# A minibinder on the strand edge of a colicin immunity protein

The surface this binder covers is an exposed β-strand edge, flanked by hydrophobic side chains and a charged N-terminal loop. It belongs to a colicin immunity protein from the Burkholderia cepacia complex, and the binder is a 79-residue miniprotein. All structures and outcomes here are computed predictions, untested by experiment.

Target sequence: MSIDRKRRYEMADDFFSLGGSIVMKLTVDAAIEVCEQAAQHGVIVSRIEGGIWHSPGFEARIDCIWDAKIDPPVNDDLTEKSNLEAAEFIREESQVHDVFIVTTFKMTGR

Starting binder sequence: MEKKIKEVVEEIKRNGYGNLDYYFDGERYIINVYKDKKDKNSIPIYQIIIGEKSVLEYSDTNSEEALKLQRKIVKLLKQ

The predicted pose of the binder on its target:
Amino acid sequence: MSIDRKRRYEMADDFFSLGGSIVMKLTVDAAIEVCEQAAQHGVIVSRIEGGIWHSPGFEARIDCIWDAKIDPPVNDDLTEKSNLEAAEFIREESQVHDVFIVTTFKMTGR
Amino acid sequence: MEKKIKEVVEEIKRNGYGNLDYYFDGERYIINVYKDKKDKNSIPIYQIIIGEKSVLEYSDTNSEEALKLQRKIVKLLKQ
Repeated sequence: MSIDRKRRYEMADDFFSLGGSIVMKLTVDAAIEVCEQAAQHGVIVSRIEGGIWHSPGFEARIDCIWDAKIDPPVNDDLTEKSNLEAAEFIREESQVHDVFIVTTFKMTGR
Repeated sequence: MEKKIKEVVEEIKRNGYGNLDYYFDGERYIINVYKDKKDKNSIPIYQIIIGEKSVLEYSDTNSEEALKLQRKIVKLLKQ
């Protein structure tokens, strides 16, 4: 199974099952859901990159970038809080932007 | 912007895409990348359209390299 880089994915389940970090273009709702579910999947959202979808082209907007303010390793509560901040960024940007790429890192085991 | 476009073109060449042309269309810079030496009927494998605050990218393949290059270009434009 491989990621189709010419489409927007509509399901967060596809992100987690296919390993969508960095490469998967997501709809607004899917990207929000990825961020909200990320801690449950053991991942930290490190960056959101958004823009405008011109199927199959992605117009990356320089003014639609969010970076996490915490670096791993962090505790589970800080991770979830930071991931929810990423979801809120997407909600705010969704007024004008309709495609998002989510970058994640696995939480390191102890 | 014109200075940054030259930096962008050099980055594209550094990543192995030496067969390209580019021009300003009155609003945005259009960069066309070709697999082989361009002829009259060549279709770009890669088209990058650069506005003041955006980088639009089209490719003829489902290529991870295209996205990585787009991210590098965005980084160059943010500097």

The binder's fourth strand and the loop before it pair with that edge: Lys53, Val55 and Glu57 make backbone hydrogen bonds to target Ile62, Ala60 and Phe58, respectively. The following loop meets the target's N-terminal segment, and the second helix runs back across the surface from target Arg5 and Val23 to Ile62. Each design is made from, and compared with, the parent sequence, meaning the best so far. Mutations are carried forward only when the design improves on it.

## 1. Leu56Val + Leu67Met

Leu56Val + Leu67Met is predicted to weaken binding severely. In the parent sequence, strand residue Leu56 lies against target His54, Gly57, Phe58 and Glu59, while helix residue Leu67 touches target Val23 and Ile101. The mutant cannot be placed reliably. Valine may be too short to span the leucine's patch, but this design does not separate the two mutations.

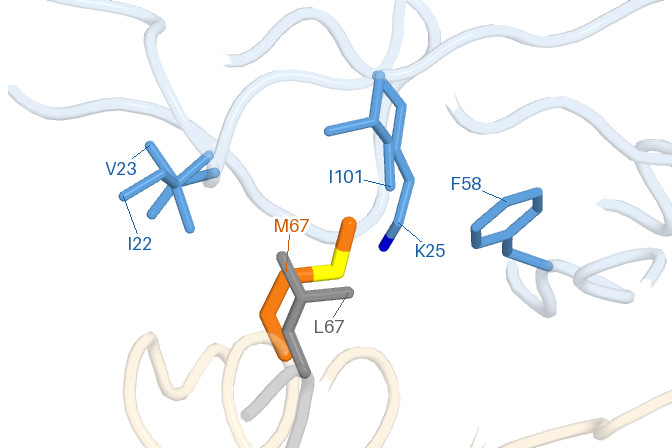
Leu67Met near target Val23, Lys25 and Ile101, with the old side chain gray, the new one orange and target residues blue. Throughout, dashed lines are the polar contacts of just the one model drawn; the description keeps to bonds found in a majority of the models.

## 2. Glu52Leu + Leu56Lys

With Glu52Leu + Leu56Lys, predicted affinity is far lower, and no dependable binding mode emerges. Binder Glu52 sits in a loop and only grazes target Ile62, so suspicion falls more on position 56, where a flexible, charged side chain replaces a well-packed hydrophobic one.

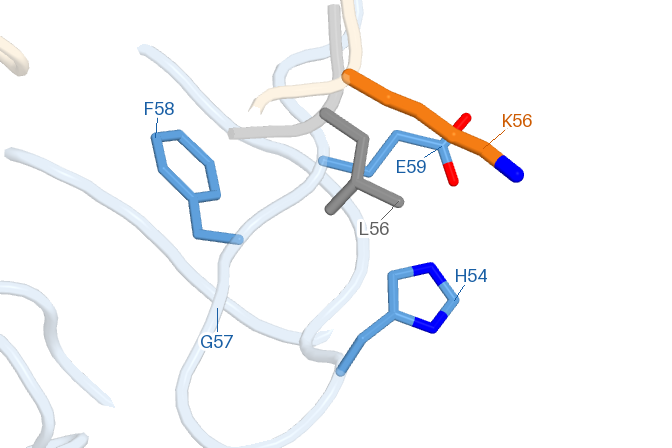
Leu56Lys beside target His54, Gly57, Phe58 and Glu59.

## 3. Asp60Gln + Leu67Met

Asp60Gln + Leu67Met is predicted to be beneficial, and both mutations enter the parent sequence. Loop residue 60 loses its charge but keeps its backbone hydrogen bond with target Lys6. Met67 still touches target Val23 and exchanges Ile101 for Arg5 and Lys25, whose long aliphatic stems may suit a flexible methionine. Binder Glu64 meanwhile loses its salt bridge to target Arg5.

Neither mutation can take the credit alone. Since methionine is acceptable here, however, Leu56Val looks the likelier cause of the loss in design 1.

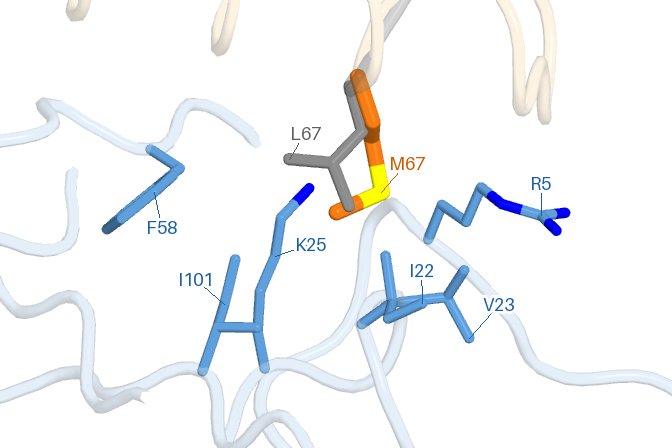
Leu67Met among target Arg5, Ile22, Val23, Lys25, Phe58 and Ile101.

## 4. Leu56His + Thr61Glu

Predicted binding is greatly reduced by Leu56His + Thr61Glu, and the binder's position becomes uncertain. Its loop residue Thr61 only brushes target Lys6, whereas Leu56 covers the stretch from target His54 to Glu59. A flat, polar imidazole is plausibly a poor substitute for leucine, though the new glutamate may contribute.

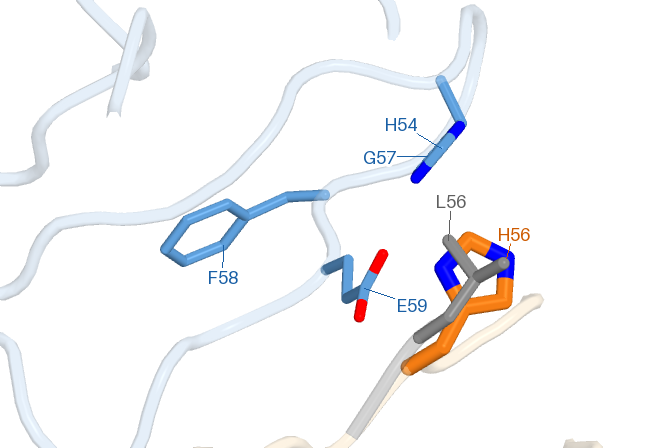
Leu56His with target His54, Gly57, Phe58 and Glu59.

## 5. Lys53Val + Leu77Met

Lys53Val + Leu77Met is predicted to be strongly deleterious. Yet Val53 keeps the backbone hydrogen bond to target Ile62, and Met77, near the end of the helix, rests against Ile62 as the leucine does. The contacts do not explain this loss.

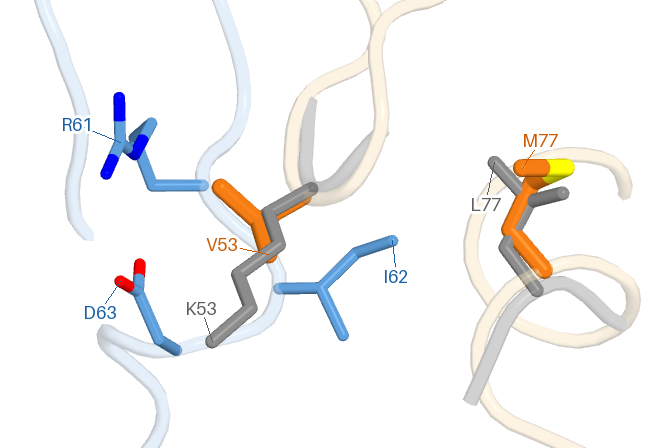
Lys53Val + Leu77Met around target Arg61, Ile62 and Asp63.

## 6. Lys53Gly + Leu77Ala

Lys53Gly + Leu77Ala is predicted to diminish binding sharply, leaving no well-defined complex. Both original residues meet target Ile62. Glycine could loosen the loop that supplies the backbone bond, and alanine removes most of the hydrophobic side chain at 77. Loss of bulk cannot be the whole story, though, since the larger replacements in design 5 also fare badly.

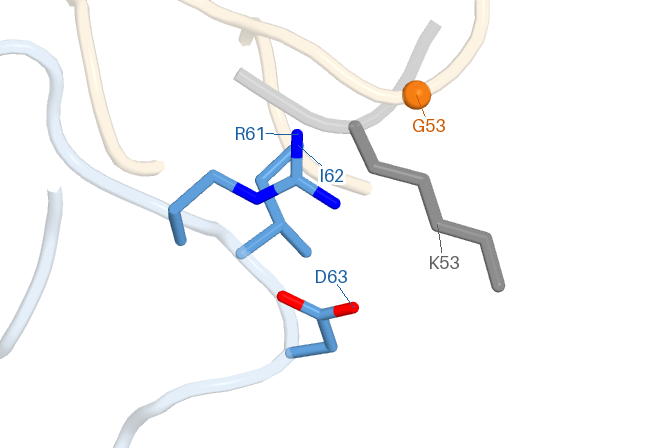
Lys53Gly near target Arg61, Ile62 and Asp63, with the variant superimposed on the earlier design's pose.

## 7. Gln70Phe

On its own, Gln70Phe gives a much lower predicted affinity. The parent glutamine reaches from the helix to hydrogen-bond with the backbone of target Phe58, the same residue that binder Glu57 pairs with. A phenyl ring cannot make that bond and may leave a backbone polar group unsatisfied. The mutant has no trustworthy pose in which to check this.

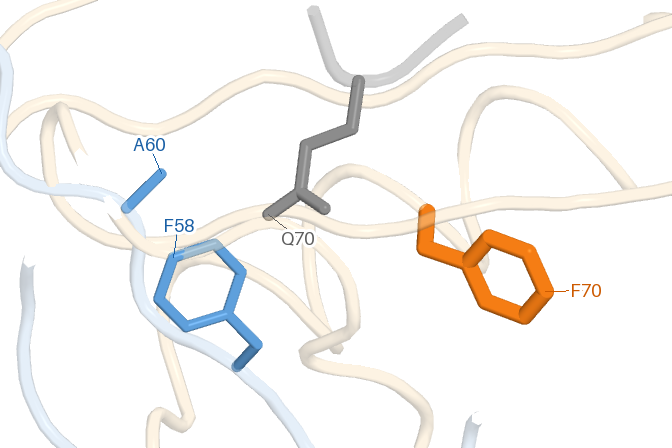
Gln70Phe beside target Phe58 and Ala60, overlaid on the earlier design's pose.

## 8. Glu57Arg

Glu57Arg is predicted to weaken binding drastically, and the binder's placement is unresolved. Glu57 bonds to target Phe58 through its main chain, which arginine could in principle do too. The side chain is therefore suspect: its bulk, or a positive charge in the neighbourhood of target Lys25, may be unwelcome.

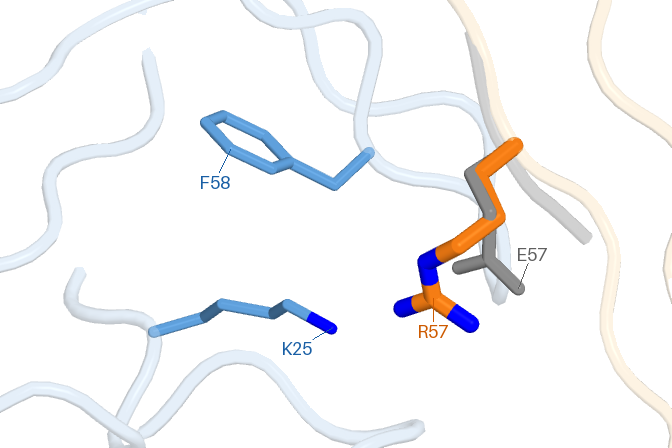
Glu57Arg with target Lys25 and Phe58, shown in the earlier design's pose.

## 9. Glu64Pro + Gln70Met

For Glu64Pro + Gln70Met, predicted binding is much reduced, with no convincing docked arrangement. In the parent sequence, Glu64 leans on target Arg5 and Gln70 bonds to the target Phe58 backbone. Methionine has roughly glutamine's length but lacks its amide, while proline could disturb the start of the helix. Either might account for the loss.

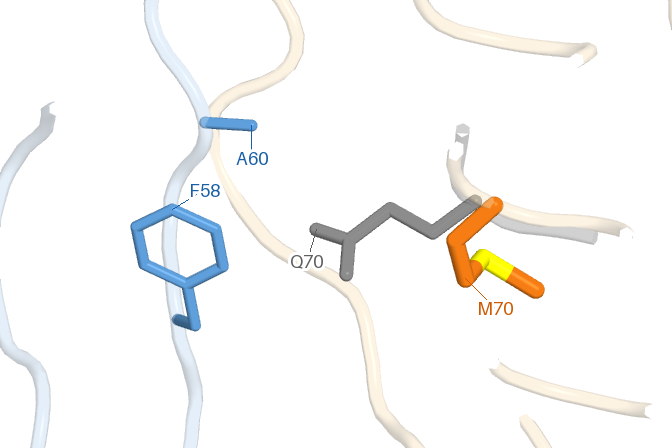
Gln70Met near target Phe58 and Ala60, laid onto the earlier design's pose.

## 10. Gln70Val

The single mutation Gln70Val is predicted to be highly deleterious, and the interface is no longer clearly defined. Valine is short, poorly suited to a helix and unable to hydrogen-bond to target Phe58 through its side chain. Because small and large hydrophobic replacements both do badly, the missing amide is the simplest shared explanation.

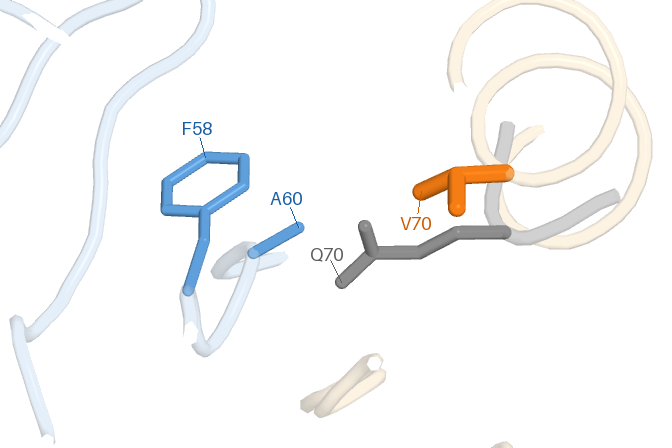
Gln70Val alongside target Phe58 and Ala60.

## 11. Lys53Trp + Tyr58Thr

Predicted affinity is far lower for Lys53Trp + Tyr58Thr, which finds no reliable seat on the target. The mutations bracket the paired strand: Lys53 bonds to target Ile62 at one end, and Tyr58 covers target Pro56 and Gly57 at the other. Aromatic rings pack well against proline and glycine, so threonine probably sacrifices useful surface, although the tryptophan may also be costly.

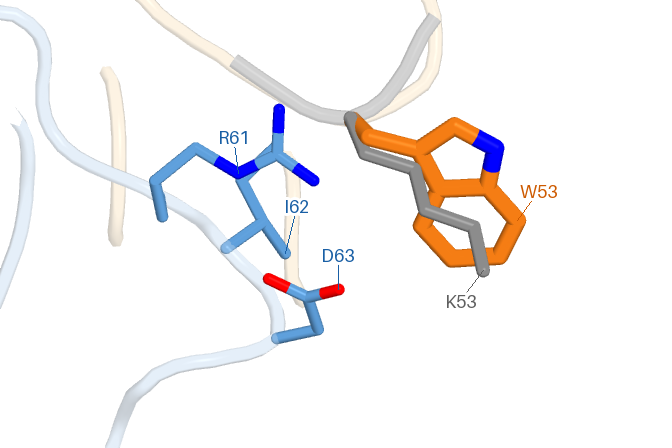
Lys53Trp next to target Arg61, Ile62 and Asp63.

## 12. Asn62His + Glu64Val

Asn62His + Glu64Val is predicted to diminish binding greatly. Binder Asn62 hydrogen-bonds to the backbone of target Ile3 and Arg5 and nestles against Asp4 and Arg5, with Glu64 also touching Arg5. Histidine may not reproduce the small amide's geometry, and valine removes a negative charge beside a basic segment. The modelled complex is too uncertain to show what replaces these contacts.

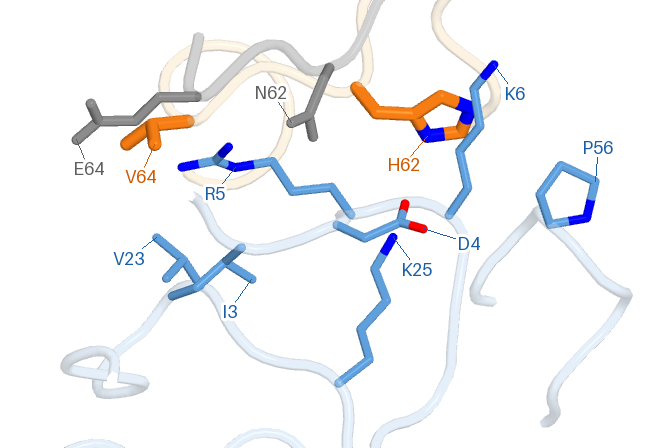
Asn62His + Glu64Val by target Ile3, Asp4, Arg5 and Lys6.

## 13. Met67Glu + Arg71Val

Met67Glu + Arg71Val leaves predicted binding severely reduced, without a credible bound orientation. In the parent sequence, Met67 lies against target Arg5, Val23 and Lys25. Arg71 touches target Ile22, hydrogen-bonds to its backbone and forms a salt bridge with Glu49. Valine can supply neither polar interaction, and glutamate would bring a charge against Val23, so both mutations plausibly hurt.

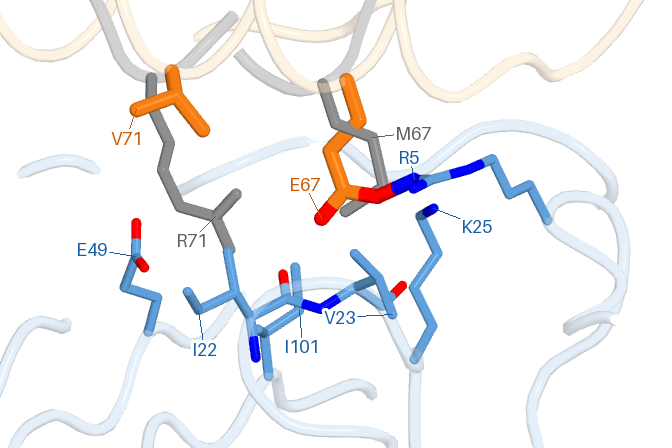
Met67Glu + Arg71Val with target Arg5, Ile22, Val23, Lys25 and Glu49.

## 14. Gln70Phe + Leu77Phe

Gln70Phe + Leu77Phe is predicted to be very deleterious, and again the binder cannot be positioned with confidence. It loses the amide that bonds to target Phe58 and puts a larger ring where Leu77 meets target Ile62. Gln70Phe alone already causes a large loss, so we learn little about phenylalanine at 77.

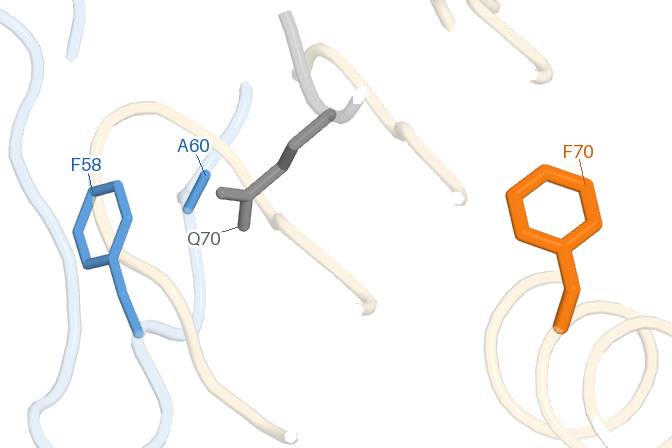
Gln70Phe with target Phe58 and Ala60, the variant placed in the earlier design's pose.

## 15. Glu57Met

Glu57Met is predicted to strengthen binding, and it joins Gln60 and Met67 in the parent sequence. The backbone hydrogen bond to target Phe58 persists, and at the other end of the strand binder Lys53 now also packs against target Ile62.

This gain belongs to a single mutation, although Met57 makes no new steady contact itself. An uncharged side chain that is comfortable in a strand may help the paired edge settle. That would also fit the poor result with arginine, which is long too, but charged.

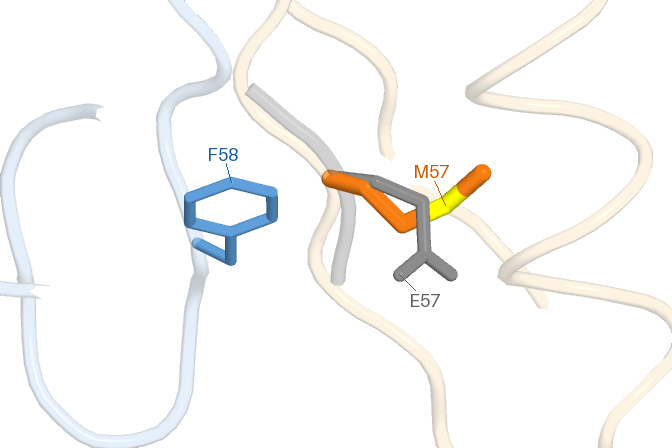
Glu57Met opposite target Phe58.

## 16. Lys40Ile + Asn41Gly

With Lys40Ile + Asn41Gly, predicted binding is essentially unchanged, and the parent sequence stands. Neither loop position makes a lasting contact with the target before or after mutation, which probably explains why such large changes in chemistry matter so little.

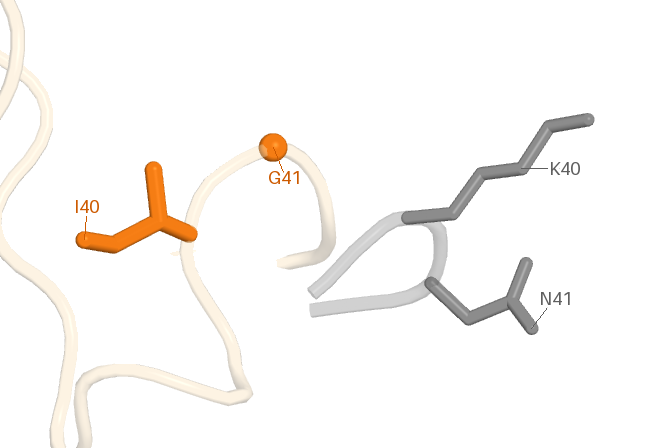
Lys40Ile + Asn41Gly, with the old binder superimposed on the new pose and no target residue near enough to draw.

## 17. Leu56Ala + Leu77His

Leu56Ala + Leu77His is predicted to weaken binding heavily, and no clear binding mode remains. Alanine lacks the reach of Leu56 across target His54, Gly57, Phe58 and Glu59, while histidine puts a polar ring where Leu77 touches target Ile62. Hydrophobic packing probably suffers at both sites, but their shares cannot be separated.

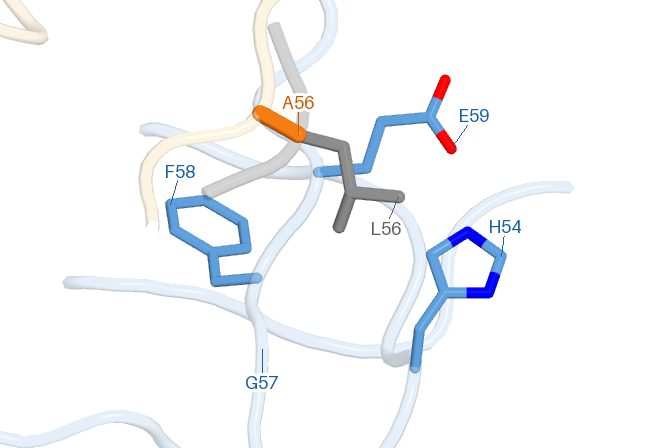
Leu56Ala facing target His54, Gly57, Phe58 and Glu59.

## The best design

The best overall is design 15, which carries Glu57Met + Asp60Gln + Leu67Met. Its predicted binding is much improved over the starting binder's, and its interface is modelled with confidence.

Final binder sequence: MEKKIKEVVEEIKRNGYGNLDYYFDGERYIINVYKDKKDKNSIPIYQIIIGEKSVLMYSQTNSEEAMKLQRKIVKLLKQ

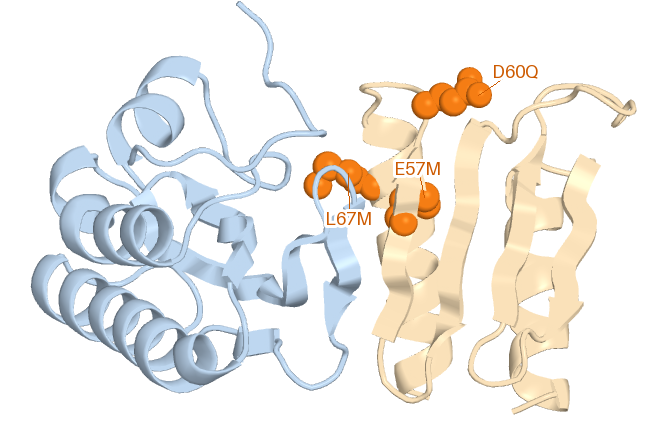
The whole final complex, with the target pale blue, the binder pale orange and the side chains that differ from the start as orange spheres.

## What this target wants from a binder

The predictions favor a strand that pairs with target Phe58, Ala60 and Ile62 through the backbone of binder positions 57, 55 and 53. Side chains matter even there: methionine is preferred to glutamate at 57, arginine is far worse, and every design that replaces Lys53 loses ground. The better designs also keep Leu56 and Tyr58 over the target's His54 to Glu59 stretch, and Leu77 against Ile62. The case for these three and Lys53 rests on paired mutations.

Beside the strand, the predictions favor amides that bond to the target's backbone, most clearly Gln70 at target Phe58, and probably Asn62 at the N-terminal loop. The best helix retains Arg71 opposite target Glu49 and offers a hydrophobic residue to target Val23, with Met67 favored in combination with Gln60. The salt bridge from binder Glu64 to target Arg5 appears dispensable, and binder positions 40 and 41 seem to tolerate change.

The changes to avoid, on these predictions, are hydrophobic replacements for Gln70, arginine at 57 and, less directly, shorter or polar side chains in place of Leu56.